Engineer: The target is 6,7-dimethyl-8-ribityllumazine synthase, an enzyme of riboflavin biosynthesis. The site is a mostly helical surface with both charged and nonpolar side chains.

Target sequence: MDMQKIRIAIVIGKFHRQIAEEMLARVREKAEELDADIAEVVEVPGSYEAPVVVKKLLGRADVDCVAVSGFIEKGETLHGEQMGLVVSKALKKLELQYSKPVGMGIIGPGATEEQALKRLDCGAAAVEAAVKMVEILRKI

Starting minibinder, 86 residues: MTRSERELDRLLFEIRRAGNDPRRRRELGRRLLREAQAALRAAGASESQLERARRLVNFFVENVQPKRRALTAFRILRGMVREALQ

How do they meet?

Analyst: From binder helix 3, R52 and R55 form salt bridges with target E113 and E114, and F59 lies against target E114, L117 and K118. Binder helix 4 contributes R68, R69, T72, R75 and I76. Every structure, gain, loss and neutral effect here is computed rather than measured.

Engineer: What does the binder edit F59G do?

Analyst: It is predicted to weaken binding greatly. Glycine removes the ring that covers target L117 and its neighbors, and the variant has no reliable pose. Lost packing and a more flexible helix are both plausible causes. The starting design remains the incumbent, the best so far and the basis for new edits.

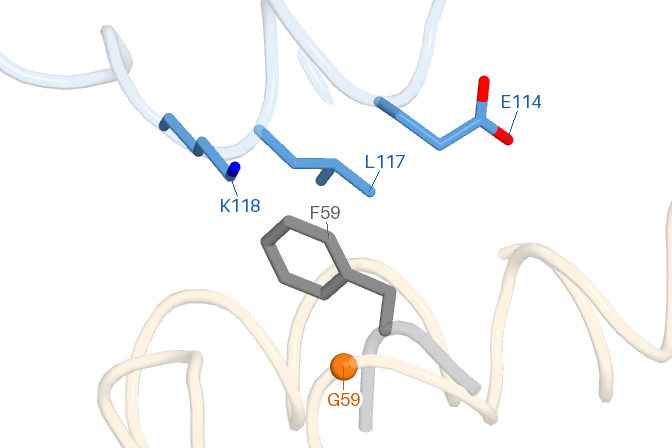
F59G is overlaid on the earlier pose, with the old side chain gray, the new residue orange and target E114, L117 and K118 blue. The close-ups each come from a single predicted structure, whose polar contacts are dashed; the text counts only contacts that most of the models share.

Engineer: What about R52P with L56Y, both in helix 3?

Analyst: That variant is predicted to bind far worse and is dropped. Proline cannot keep the salt bridge to target E113 and tends to disrupt helices, while tyrosine adds bulk where leucine only grazes target E113 and L117. The binder cannot be placed with confidence, and neither edit can be blamed alone.

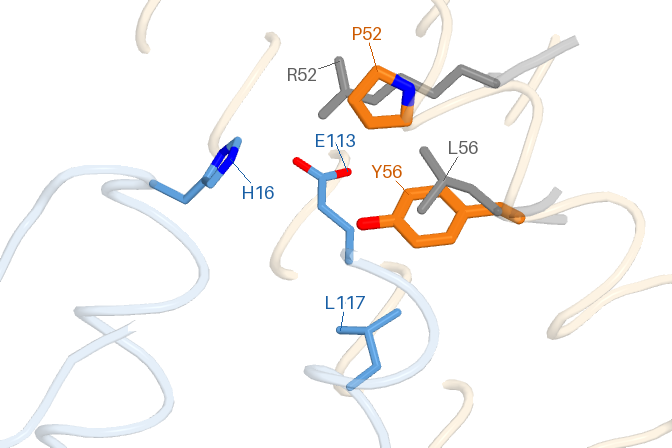
L56Y and R52P are shown with target H16, E113 and L117.

Engineer: And F59W together with R68Q?

Analyst: The calculation strongly disfavors the pair, so the incumbent stays. Tryptophan enlarges the ring facing target L117 and K118, and glutamine removes the charge that binder R68 pairs with target E22 and E29. Either could matter, but there is no trustworthy pose to inspect.

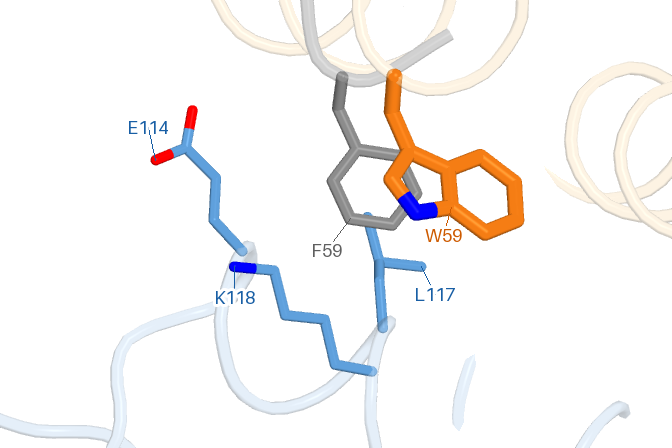
F59W is shown with target E114, L117 and K118.

Engineer: How do R52H and R55Q fare together?

Analyst: The predicted effect is strongly negative, and neither is kept. The arginines pair with target E113 and E114, whereas glutamine is neutral and histidine mostly so. Losing that attraction may explain why no dependable pose emerges, though the individual contributions are unresolved.

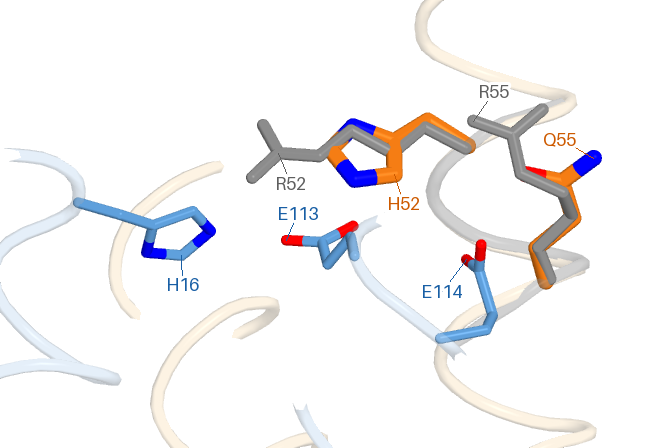
R52H and R55Q are overlaid on the earlier pose beside target H16, E113 and E114.

Engineer: In helix 4, what happens with T72V?

Analyst: It is predicted to strengthen binding, and this variant becomes the incumbent. Threonine rests against target L117 and L120; valine keeps those contacts and adds target Q18 and E22. Swapping a hydroxyl for a methyl probably suits the leucine patch, with little change in size. The gain comes even though binder R69 loses its packing and backbone hydrogen bond with target K118.

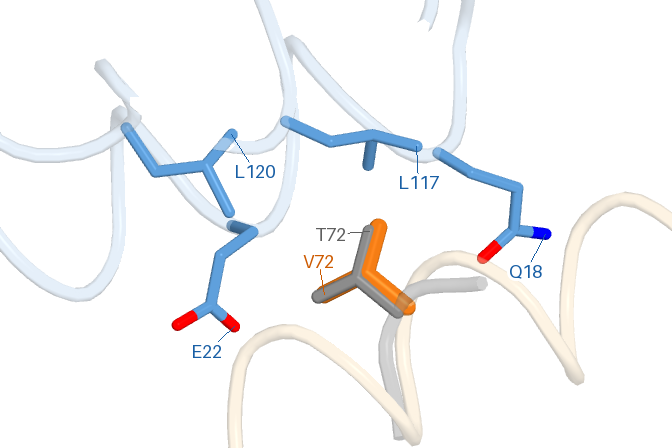
T72V is shown with target Q18, E22, L117 and L120.

Engineer: What does R68H do on that background?

Analyst: The variant is predicted to bind worse and is set aside. Arginine forms salt bridges with target E22 and E29 despite the nearby positive charge of target R26, while histidine just leans on R26. Binder R69 regains its hold on target K118, but binder V72 loses target Q18. Histidine probably lacks the reach and charge for the glutamates.

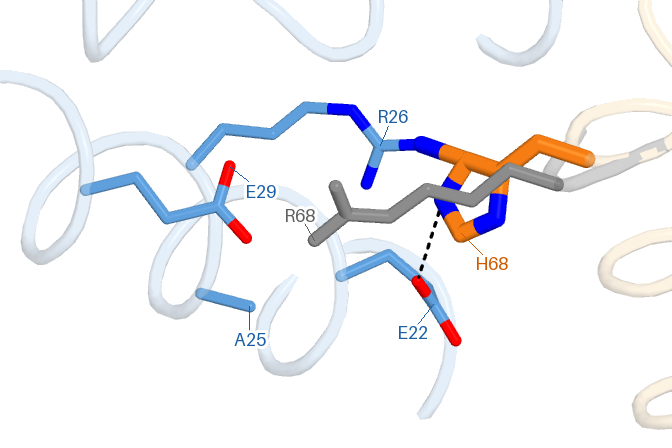
R68H is shown with target E22, A25, R26 and E29.

Engineer: How about P22E in helix 2, combined with R69Q?

Analyst: The pair is predicted to be harmless but no real help, so the incumbent stands. Binder position 22 has no lasting target contact with either residue. At 69, arginine by now only brushes the target, and glutamine likewise skims target R26, L117 and L120, which fits the lack of change.

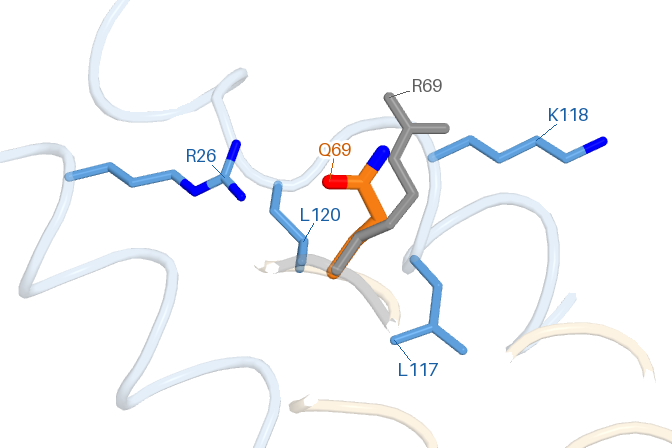
R69Q is shown with target R26, L117, K118 and L120.

Engineer: And R55Y in helix 3?

Analyst: It is predicted to be harmful and is not carried forward. Tyrosine lies against target E113 and E114 and hydrogen-bonds to E113, but gives up the salt bridge to E114. Binder F59 also loses contact with target K118, and binder V72 with target Q18. The new contacts apparently do not repay those losses.

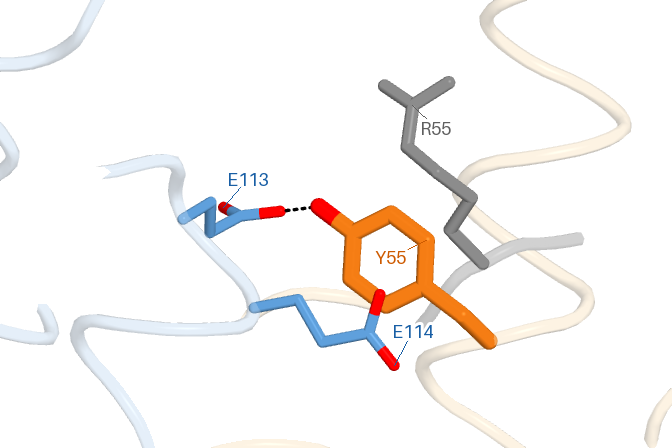
R55Y is shown with target E113 and E114.

Engineer: What comes of R69N?

Analyst: The predicted effect is positive, so N69 joins V72 in the incumbent. Where arginine makes only glancing contact, asparagine hydrogen-bonds to target R26 and the backbone of target L117, and sits against target L120. Its short amide can both donate and accept hydrogen bonds, and seems to fit where the longer glutamine does not. Binder V72 loses target Q18 in the process.

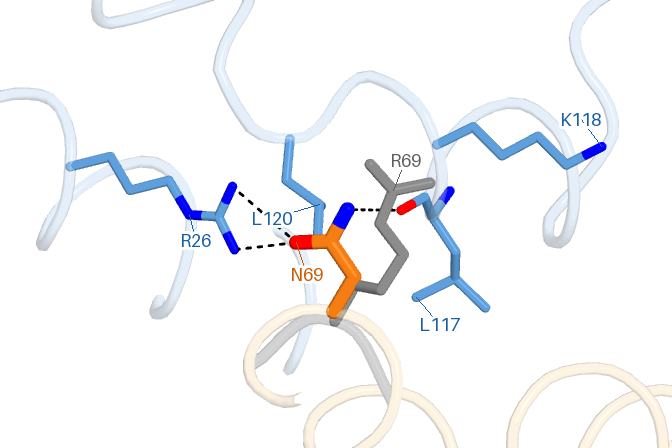
R69N is shown with target R26, L117, K118 and L120.

Engineer: What about L85E, near the end of helix 4?

Analyst: It is predicted to weaken binding, so leucine stays. Neither residue touches the target consistently, and the contacts do not explain the result.

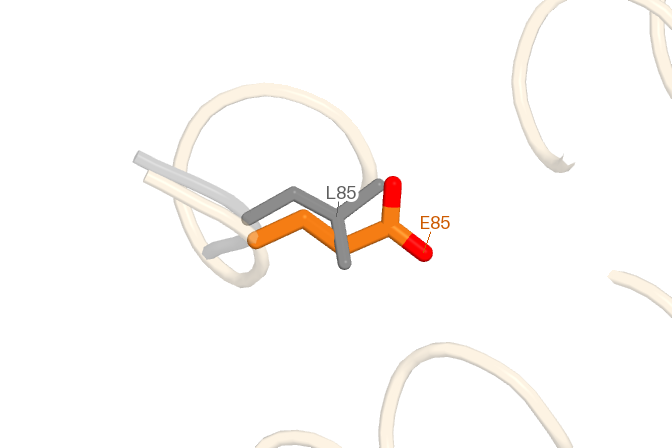
L85E is shown, with no target residue close enough to draw.

Engineer: And F13D in helix 1?

Analyst: Predicted binding is about the same, and the edit is not adopted. Exchanging an aromatic ring for a small acid is a big chemical change, but neither has a steady contact with the target.

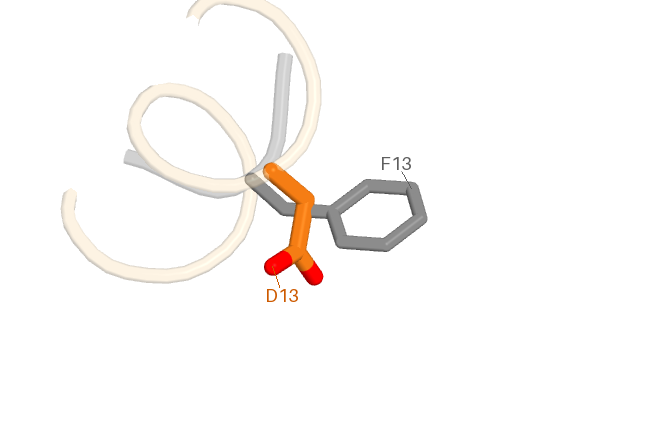
F13D is shown, with no target residue within drawing range.

Engineer: How does N69E compare with the incumbent?

Analyst: The calculation disfavors it, so asparagine remains. Glutamate forms a salt bridge with target R26 and still meets target L120, but its charged side chain cannot donate a hydrogen bond to the target L117 backbone. Binder R68 also stops resting on target R26, although binder V72 regains target Q18. The backbone bond may be worth more here than the added charge pair.

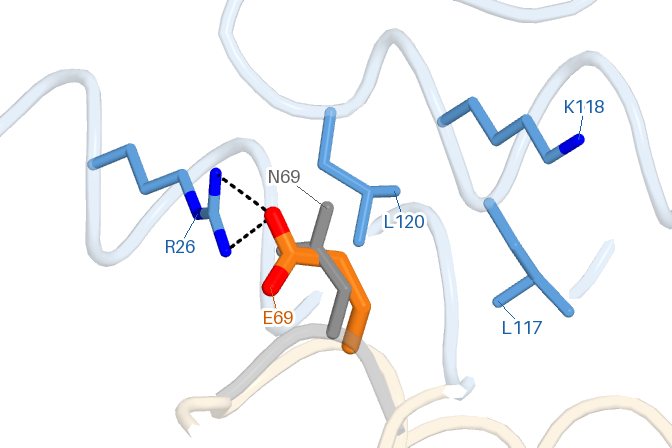
N69E is shown with target R26, L117, K118 and L120.

Engineer: What does R68W do?

Analyst: It is predicted to bind far worse and is discarded. The salt bridges to target E22 and E29 disappear, as does the packing against target E22 and R26, leaving tryptophan in faint contact with R26. Bulk appears to be no substitute for a flexible, positive side chain.

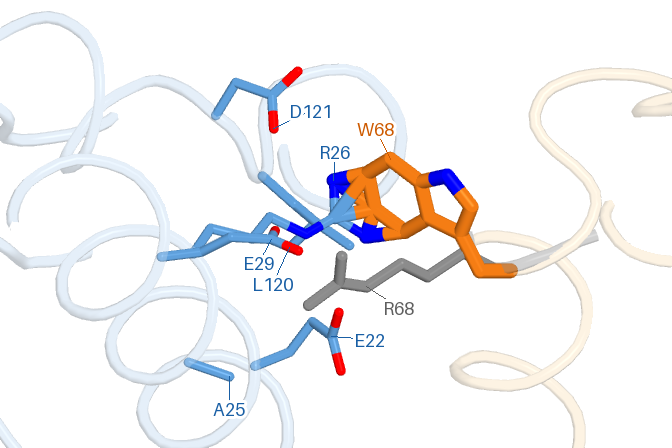
R68W is shown with target E22, A25, R26, E29, L120 and D121.

Engineer: What about V61A in helix 3 with R82E in helix 4?

Analyst: Together they are predicted to be helpful, and both enter the incumbent. Neither position holds a steady target contact before or after, so the contacts offer no explanation. An effect on the binder's own packing or charge is possible, but neither edit can take the credit alone.

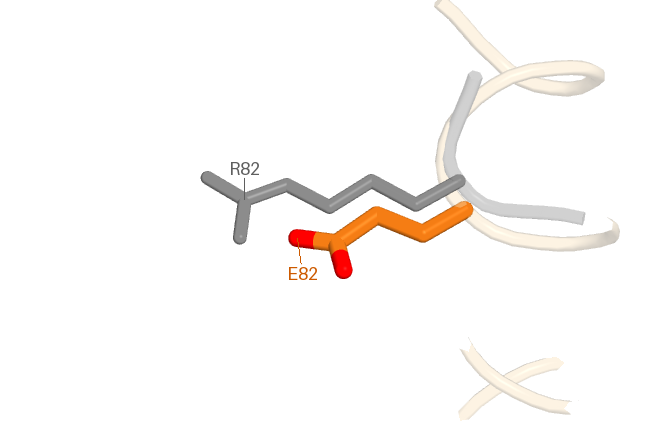
R82E is shown, with no target residue near enough to include.

Engineer: What happens with F59W by itself?

Analyst: It is predicted to weaken binding sharply, so phenylalanine stays. Both rings lie against target L117 and K118, while binder I76 trades target L117 for I19. The larger ring may shift how the helices sit, though such modest contact changes do not fully explain so large a loss.

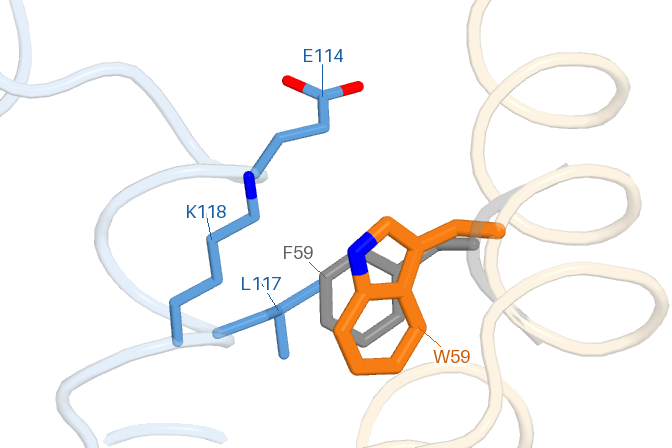
F59W is shown beside target E114, L117 and K118.

Engineer: And R68E?

Analyst: The predicted effect is strongly negative, and the incumbent is unchanged. Glutamate loses the salt bridges to target E22 and E29 and scarcely reaches target R26, while binder I76 loses target L117. Placing an acid near the target's glutamates probably turns attraction into repulsion.

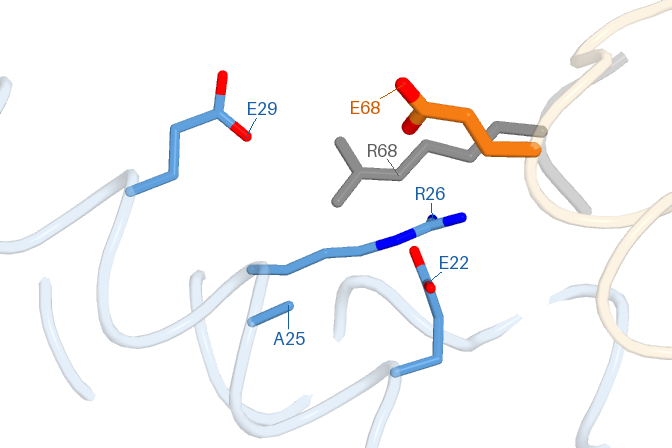
R68E is shown with target E22, A25, R26 and E29.

Engineer: Which design comes out best overall?

Analyst: The one carrying V61A, R69N, T72V and R82E. It is predicted to bind far better than the start, with a confidently modelled interface.

Its sequence: MTRSERELDRLLFEIRRAGNDPRRRRELGRRLLREAQAALRAAGASESQLERARRLVNFFAENVQPKRNALVAFRILRGMVEEALQ

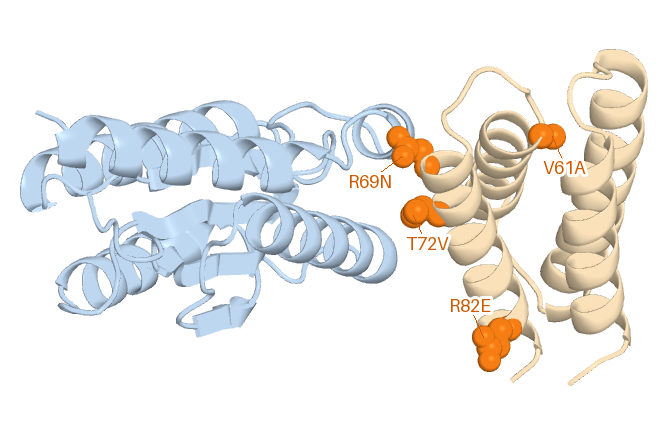
The whole final complex shows the target in pale blue and the binder in pale orange, with side chains that differ from the start as orange spheres.

Engineer: What does this target want from a binder?

Analyst: The predictions favor closely fitted nonpolar side chains flanked by positive charges. Binder position 59 prefers phenylalanine against target L117 and K118, and position 72 a small nonpolar valine against target L117 and L120. Position 68 prefers arginine, which reaches target E22 and E29, and position 69 a short amide that hydrogen-bonds to target R26 and the L117 backbone.

They also favor keeping binder R52 and R55 opposite target E113 and E114, though R52 is never edited alone. Binder R75 pairs with target E22, and binder I76 lies against target H16, Q18 and L117, but no variant tests either.

The calculation disfavors removing or enlarging the ring at binder position 59, histidine, tryptophan or glutamate at 68, tyrosine at 55, and glutamate in place of asparagine at 69. Positions away from the interface count too: the predictions favor A61 with E82, and leucine over glutamate at 85.